# Designing an antibody Fv against ribosomal protein S6e

The target is 30S ribosomal protein S6e from Halorussus: MADFQVVVADPDSGATYQRDVDGQDANRFLGKTIGDEVDGGALGLDGYTVEITGGSDFAGRPMRGDVAGPNLKEVLLDGGVGYEPSRDGERKRITVRGGEVSDAVAQLNVKITETGDGDVEELLGEGGDGDEE

The starting Fv, with heavy (H:) and light (L:) chains each numbered sequentially, is: VH: EVQLQESGPSLVKPSQTLSLTCSVTGDSITSHLWSWIRKFPGNKLEYMGYINKLGRTHYHPSLKSRISITRDTSKNQYYLQLNSVTTEDTATYYCARDIADYWGQGTSVTVSS VL: DIVLTQSPATLSVTPGDSVSLSCRASQSISNALHWYQQKSHESPRLLIKYASQSMSGIPSRFSGSGSGTDFTLSINSVETEDFGMYFCQQDGTRPPTFGGGTKLEIK

Folding the sequences together gives this model.
Amino acid sequence: MADFQVVVADPDSGATYQRDVDGQDANRFLGKTIGDEVDGGALGLDGYTVEITGGSDFAGRPMRGDVAGPNLKEVLLDGGVGYEPSRDGERKRITVRGGEVSDAVAQLNVKITETGDGDVEELLGEGGDGDEE
Amino acid sequence: EVQLQESGPSLVKPSQTLSLTCSVTGDSITSHLWSWIRKFPGNKLEYMGYINKLGRTHYHPSLKSRISITRDTSKNQYYLQLNSVTTEDTATYYCARDIADYWGQGTSVTVSS
Amino acid sequence: DIVLTQSPATLSVTPGDSVSLSCRASQSISNALHWYQQKSHESPRLLIKYASQSMSGIPSRFSGSGSGTDFTLSINSVETEDFGMYFCQQDGTRPPTFGGGTKLEIK
């Protein structure tokens, strides 16, 4: 059963929001890939559309859109998602998660691409964080 | 150098709550995922669950109804609570960074009347 | 859950012997298989990550290989400090799981 945290970026305000999704809401993301759009209803954003921009798996490995399918792949990186070199030109083999959403995913990053009715802050704000201080 | 140190009781009675603390030095608790792992008599290891960089938790399904992992970022500590323990919860408990590149020393917990 | 089967359960050797420890996964986990050493009264220590990547400070006599379902930890010329338990662990599929261990002991 898929269960992940979705980080929603609102490009208009620059704010981000967090939602936990499971059950049928999570199932709406399964099989999608980085770059795909998903109906915002799974996140409490009826009428909105979001685009998957990235994510990470349960062990914290980043998802990469240029890796097909949902499986792990060892890639040689000189920077970008998954690797910050300690010096210019350094490369390292890094194991990354493929760009297809599966039950191995723990966090998805999305951005709003089409707005619906209502105020995003009211729909997702305050009680929508995921972290208690 | 990253160091993790478990602390808490070594003896807990059945049906009580086991509470453990992991103190972390040499690293910020908000920079990593932090795990609890236990080793039963007979050398069986079980991954219990974690708290991620954003403070969200994930638990092994067999423990989900009675486990809680929390953190205190100001103290750089995270915690395990395991409710309603039985003698089958007797184990050495470890805290670990990420899925487990650094481990604490372990703390032995016996559940007995 | 992914079952990791380690064999043999116990391996009795003389210092200087070279040995191989096996870990077999019940389904493919790509290269997400890691090896730990645990000596008596110590915490586990990560030796090899992602099947074959040695951690810093690990003696070169330790090496790992394999992918998919079959993985091997090799120790060339066992030294006396190598005796103890060896565990494999996978985090390719959740939940993470451990193998049952191989005890390396003096003959």
């Amino acid at each position: 059963m898929a269960d992940f945290q979705v980080v929603v970026a609102d490009p208009d305000s620059g704010a981000t929001y967090q939602r936990d999704v499971d059950g049928q809401d999570a199932n709406r993301f399964l099989g999608k890939t980085i770059g795909d759009e998903v109906d915002g209803g799974a996140l409490g954003l009826d009428g909105y559309t979001v685009e998957i921009t990235g994510g990470s798996d349960f062990a914290g490995r980043p998802m990469r859109g240029d890796v097909a399918g949902p499986n792990l792949k060892e890639v040689l990186l000189d920077g970008g998602v998954g690797y910050e070199p300690s010096r210019d030109g350094e490369r390292k083999r890094i194991t990354v998660r493929g760009g297809e959403v599966s039950d191995a995913v723990a966090q998805l990053n999305v951005k709003i691409t089409e707005t619906g009715d209502g105020d995003v802050e009211e729909l997702l704000g305050e009680g929508g964080d995921g972290d208690e201080e | 150098e990253v160091q993790l140190q478990e602390s808490g009781p070594s003896l807990v009675k059945p049906s009580q709550t086991l509470s453990l603390t992991c103190s972390v030095t040499g690293d910020s608790i908000t920079s990593h995922l932090w795990s609890w792992i236990r080793k039963f008599p007979g050398n069986k290891l079980e991954y219990m669950g974690y708290i991620n960089k954003l403070g969200r938790t994930h638990y092994h399904p067999s423990l989900k109804s009675r486990i809680s992992i929390t953190r205190d970022t100001s103290k750089n500590q995270y915690y395990l609570q395991l409710n309603s323990v039985t003698t089958e919860d007797t184990a050495t408990y470890y805290c670990a960074r990420d899925i487990a590149d650094y481990w604490g020393q372990g703390t032995s917990v016996t559940v007995s009347s | 859950d992914i079952v990791l089967t380690q064999s043999p359960a116990t391996l009795s050797v003389t210092p200087g012997d070279s040995v191989s420890l096996s870990c077999r996964a019940s389904q493919s986990i790509s290269n997400a298989l890691h090896w730990y050493q645990q000596k008596s009264h110590e915490s586990p220590r990560l030796l090899i990550k992602y099947a074959s990547q040695s951690m810093s400070g690990i003696p070169s006599r330790f090496s790992g290989s394999g992918s998919g379902t079959d993985f091997t930890l090799s120790i060339n010329s066992v030294e006396t400090e190598d005796f103890g338990m060896y565990f494999c662990q996978q985090d390719g599929t959740r939940p993470p799981t451990f193998g049952g261990g191989t005890k390396l002991e003096i003959k």

All structures and outcomes here come from computation, not measurement.

## Around target A59 and L72

The first mutant is H:D98F, in CDR-H3, where the aspartate makes no lasting contact with the target. Applied to the starting design, it is predicted to favor binding and is carried forward. H:F98 and H:L33 now rest against target A59, while H:I99 lets go of it. H:L54 also reaches target Q5, and L:Q53 hydrogen-bonds to the backbone of target R93. A nonpolar ring probably suits alanine's methyl group better than a carboxylate does.

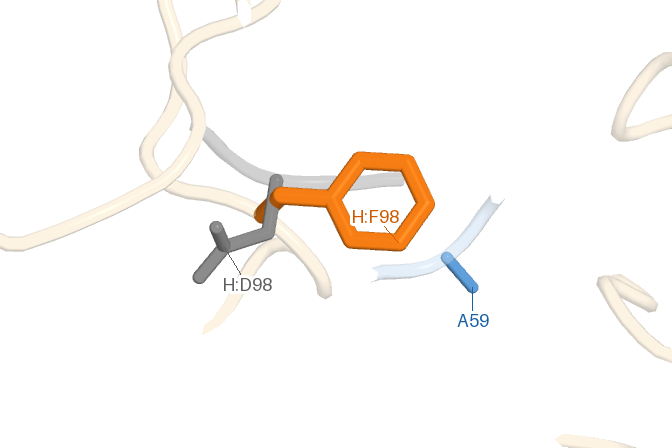
H:D98F beside target A59, with the old side chain gray, the new one orange and the target blue. Throughout, dashed lines are the polar contacts of just the one model drawn; only those that persist from model to model count as bonds in the text.

H:L33Y/L:S30G/L:S52M/L:T93D changes both chains. Beforehand, H:L33 touches target A59, L:S30 touches target L72, L:T93 grazes target F58, and L:S52 has no regular partner. Engineered into the best design so far, these mutations greatly loosen predicted binding and are dropped. The complex cannot be modelled reliably, and no single mutation can be blamed.

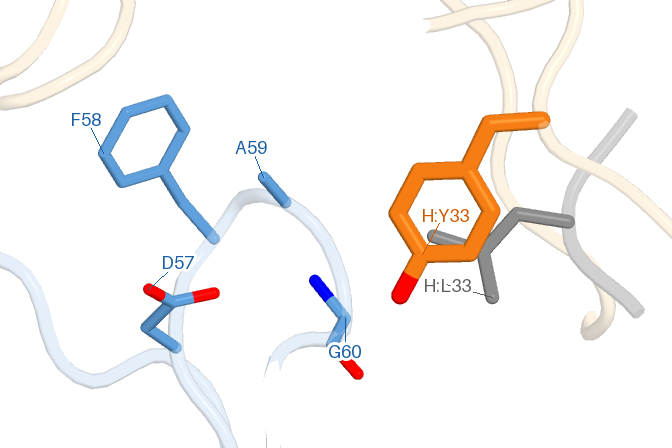
H:L33Y with target D57, F58, A59 and G60.

L:S30L alters only the CDR-L1 serine lying against target L72. Introducing it is expected to lower binding sharply, so serine stays. No dependable binding geometry emerges. Pairing two leucines is chemically reasonable, but this position may lack the room or need a hydroxyl.

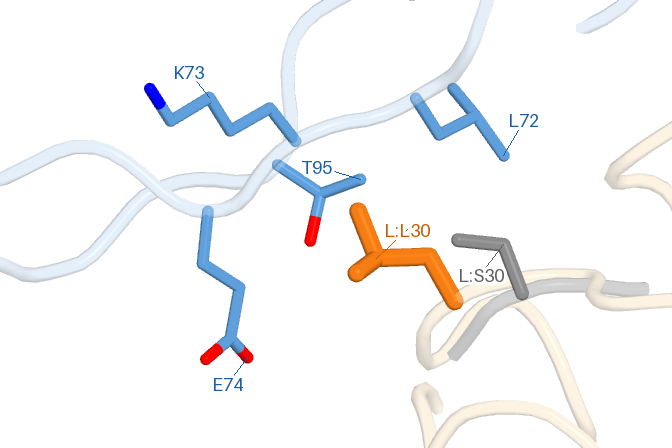
L:S30L with target L72, K73, E74 and T95.

## CDR-H2 and the light-chain loops

In H:Y50E/H:L54R/L:S30G/L:D91M, every replaced residue has a partner. H:Y50 lies against target F58 and hydrogen-bonds to its backbone, H:L54 meets target Q5 and Q107, and L:S30 meets target L72. L:D91 touches target A59 and holds target R61 by a salt bridge and a backbone hydrogen bond. Applied to the best design so far, the set strongly disfavors modelled binding and is discarded. The Fv's placement becomes uncertain. Losing aromatic packing or the salt bridge could be responsible, but the effects cannot be separated.

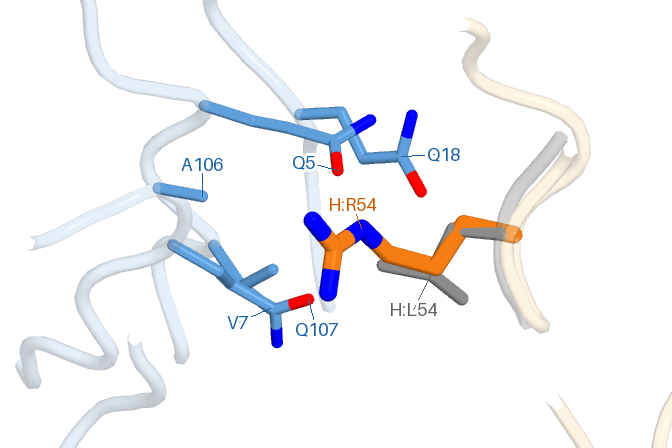
H:L54R, laid onto the earlier design's pose, with target Q5, V7, Q18, A106 and Q107.

Next comes H:R56M/L:N31I/L:G92Y/L:P95Q. H:R56 lies along target D3, F4 and Q5, forming a salt bridge to D3 and a hydrogen bond to the backbone of target A106. L:N31 hydrogen-bonds to target T95, L:G92 skims target F58, R61, L72 and R97, and L:P95 has no persistent contact. Engineered into the best design so far, the mutations tighten predicted binding, and all are kept.

H:M56 rests on target D3 and A106, and L:I31 on target L72, K73 and E74. L:Y92 covers target N71 and L72 and hydrogen-bonds to N71, to the P70 backbone and, through its own backbone, to R97. L:Q95 remains unengaged. Among other shifts, H:L33 reaches target F58, and H:N52 replaces H:Y50 in bonding to that residue's backbone. Fuller coverage around target L72 plausibly helps, though no mutation can be credited alone.

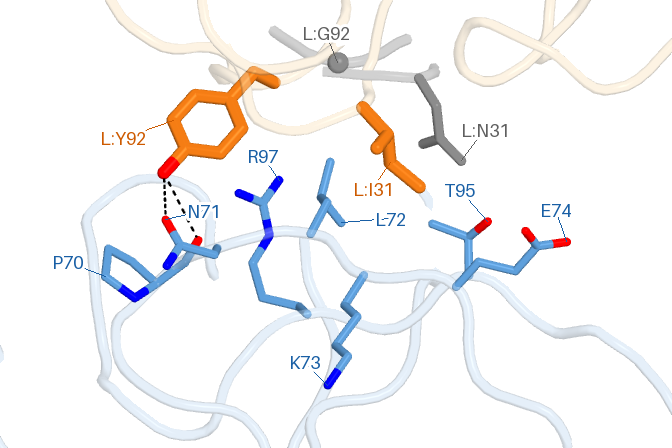
L:G92Y and L:N31I with target P70 through E74, T95 and R97.

## The heavy chain at target F58 and A59

H:L33I replaces the CDR-H1 leucine that touches both target F58 and A59. Introducing it is predicted to lower binding greatly, and leucine is retained. H:I33 keeps only the A59 contact. H:N52 loses its hydrogen bond, and H:L54 and H:M56 leave target A106, although H:F98 gains target F58 and L:Y50 settles against target R61. Both isomers are hydrophobic, so shape is the likely issue: isoleucine branches nearer the backbone.

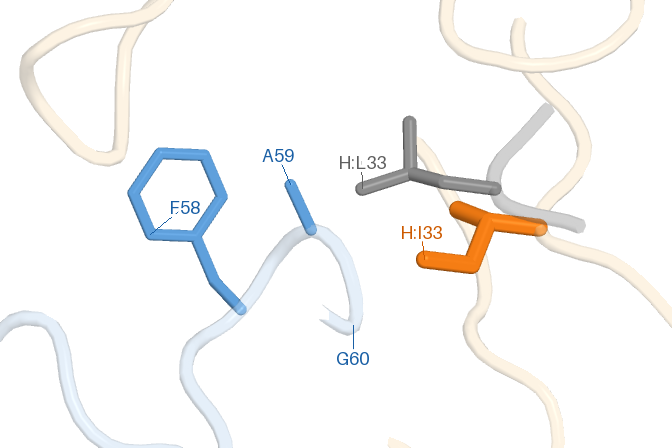
H:L33I with target F58, A59 and G60.

H:F98R exchanges the ring on target A59 for a flexible cation. Applied to the best design so far, it strongly disfavors computed binding and is dropped. Like the original aspartate, arginine finds no stable contact. This spot probably accommodates either charge poorly, and nearby target R61 may also repel arginine.

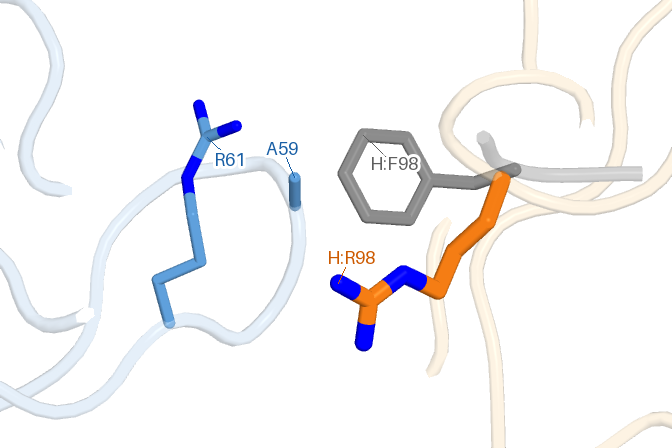
H:F98R with target A59 and R61.

## From target F58 across to E74

Consider H:N52W/H:M56V/L:Q53E/L:T93V. H:N52 bonds to the backbone of target F58, H:M56 touches target D3 and A106, L:Q53 hydrogen-bonds to target E74, and L:T93 brushes F58. Engineered into the best design so far, the combination greatly loosens predicted binding and is set aside. There is no trustworthy structure to inspect, so crowding by the tryptophan is only one possibility.

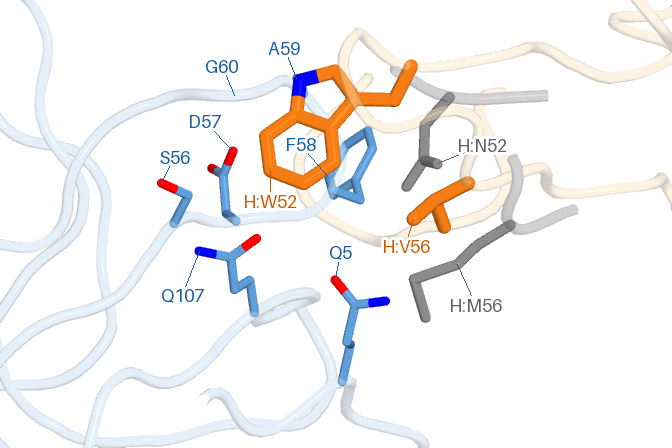
H:N52W and H:M56V with target Q5, S56 through G60, and Q107.

H:L33Y/H:Y50R/H:L54G/L:D91E alters H:L33 on target F58 and A59, H:Y50 on F58, H:L54 on target Q5 and A106, and L:D91, the salt-bridge partner of target R61. Introducing the set is expected to lower binding steeply, and it is not kept. The bound arrangement is unresolved. Both mutants containing H:L33Y fare badly, consistent with a snug site for leucine, but neither isolates the tyrosine.

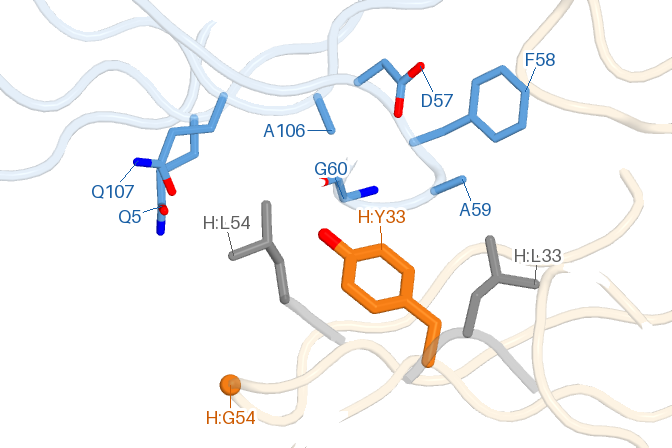
H:L33Y and H:L54G with target Q5, D57 through G60, A106 and Q107.

H:Y50V/L:I31W shrinks a side chain on target F58 and enlarges one on target L72, K73 and E74. Applied to the best design so far, the pair heavily disfavors modelled binding and is discarded. The Fv finds no convincing placement. Valine might leave a gap, tryptophan might not fit, or both.

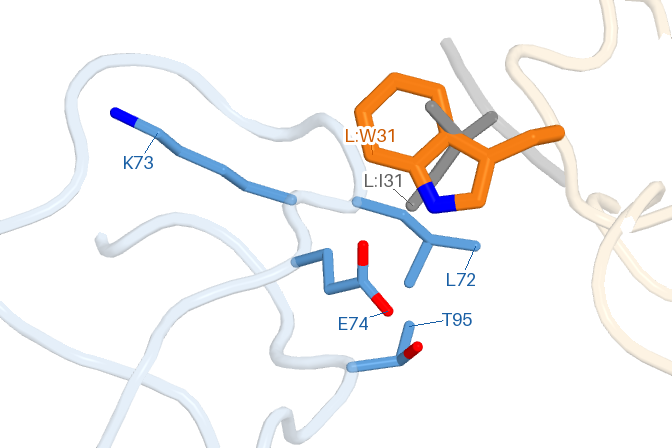
L:I31W with target L72, K73, E74 and T95.

L:Q53E now appears alone, replacing the glutamine that hydrogen-bonds to target E74. Engineered into the best design so far, it roughly preserves predicted binding and is not adopted. Two negative charges now sit close together, L:I31 slips off target E74, and H:L54 gains target Q107. Solvent may screen the repulsion. This mutation alone therefore seems unlikely to explain the earlier combination's decline.

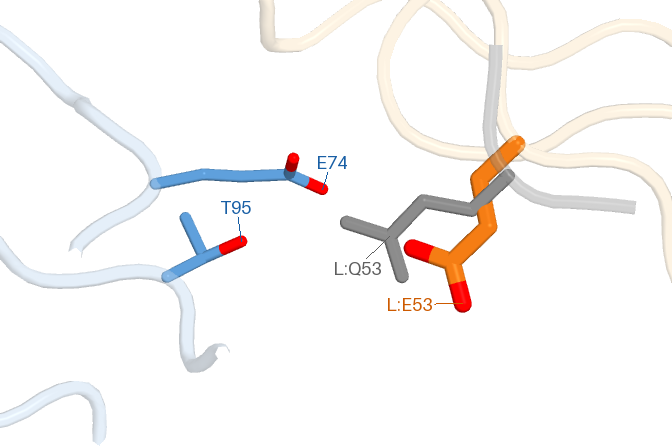
L:Q53E with target E74 and T95.

## Around target F58, R61 and L72

L:A32G/L:P96M replaces an alanine that just reaches target L72 and a CDR-L3 proline that by now has no consistent contact. Introducing the pair is predicted to raise binding, and both are carried forward. L:M96 settles against target F58, while L:G32 still only grazes L72. L:S30 gains target N71, whereas H:L54, H:M56 and L:I31 lose target Q5, D3 and E74, respectively. Flexible methionine may help enclose the phenyl ring, but glycine could also let CDR-L1 adjust, so the gain belongs to the pair.

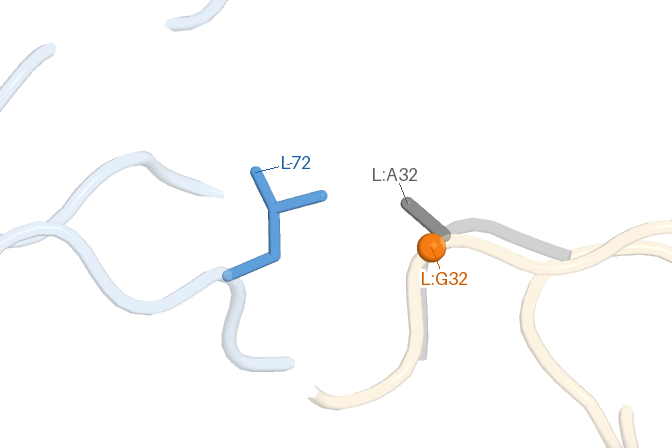
L:A32G with target L72.

H:F98H puts a smaller, more polar ring in place of the phenylalanine on target A59. Applied to the best design so far, it is computed to be about neutral for binding, and phenylalanine stays. Histidine only brushes target A59 and R61, while H:M56 reaches target Q5 and L:S30 trades packing on target N71 for a hydrogen bond. Taken with aspartate and arginine, this suggests that a largely uncharged ring matters more here than close packing.

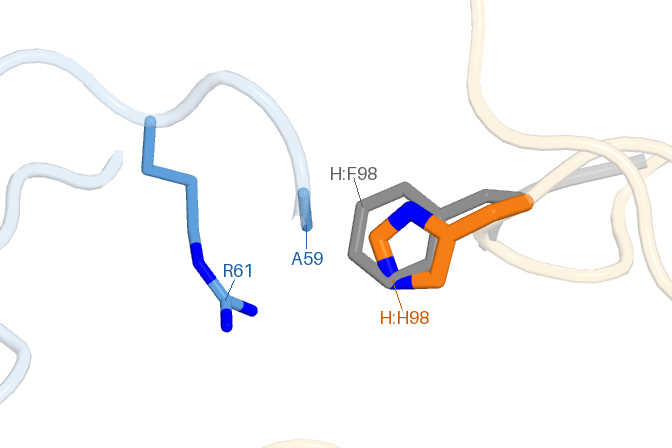
H:F98H with target A59 and R61.

L:Y50Q replaces the CDR-L2 tyrosine that hydrogen-bonds to target R61 and leans on target T95. Engineered into the best design so far, it leaves predicted binding about the same, and tyrosine is retained. Glutamine keeps the T95 contact but loses the hydrogen bond, which may be dispensable because L:D91 already pairs with R61.

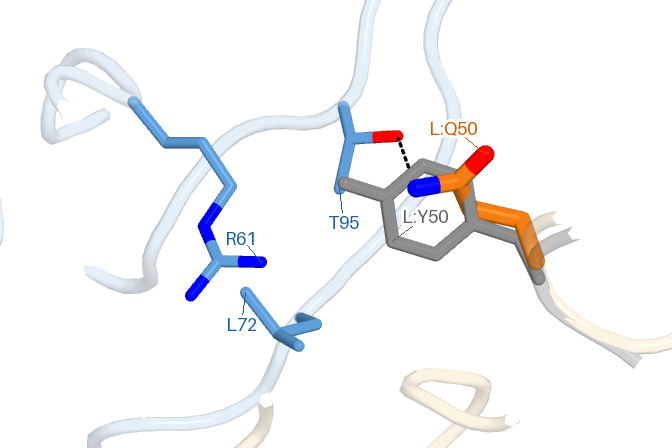
L:Y50Q with target R61, L72 and T95.

## The whole interface

The best design overall, predicted to bind far better than the start and with a confidently modelled interface, is H:R56M/H:D98F/L:N31I/L:A32G/L:G92Y/L:P95Q/L:P96M: VH: EVQLQESGPSLVKPSQTLSLTCSVTGDSITSHLWSWIRKFPGNKLEYMGYINKLGMTHYHPSLKSRISITRDTSKNQYYLQLNSVTTEDTATYYCARFIADYWGQGTSVTVSS VL: DIVLTQSPATLSVTPGDSVSLSCRASQSISIGLHWYQQKSHESPRLLIKYASQSMSGIPSRFSGSGSGTDFTLSINSVETEDFGMYFCQQDYTRQMTFGGGTKLEIK

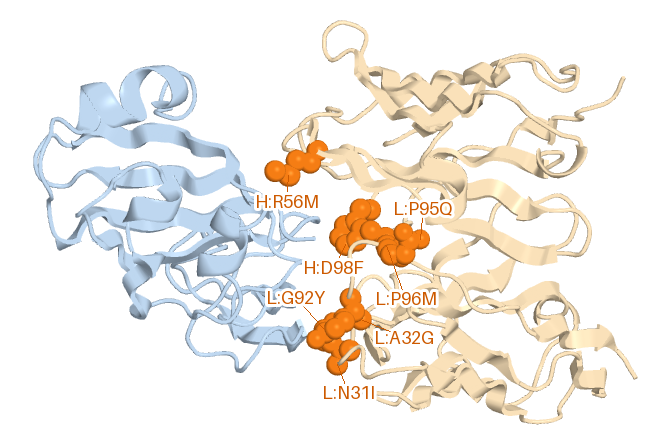
The final complex, with the target pale blue, the binder pale orange and side chains that differ from the start as orange spheres.

The predictions favor a fitted, mostly nonpolar enclosure for target F58 and A59, built from H:L33, H:Y50, H:F98 and L:M96, with H:N52 bonding to the target backbone. The clearest evidence is for leucine at H:33 and an uncharged ring at H:98.

Along target P70 to K73, the favored design combines small, polar L:S30, aliphatic L:I31 and L:Y92, an aromatic that also forms hydrogen bonds. Elsewhere, acidic L:D91 pairs with target R61, H:M56 touches target A106, and L:R94 lies on target F58 while bonding to the backbones of target D3, D103 and V105. Of these, only L:S30 is tested alone.

The models tolerate glutamine at L:50 and glutamate at L:53, without gain. They argue against charge at H:98, isoleucine at H:33 and leucine at L:30 and, less directly, against combinations that replace H:Y50, H:N52 or L:D91.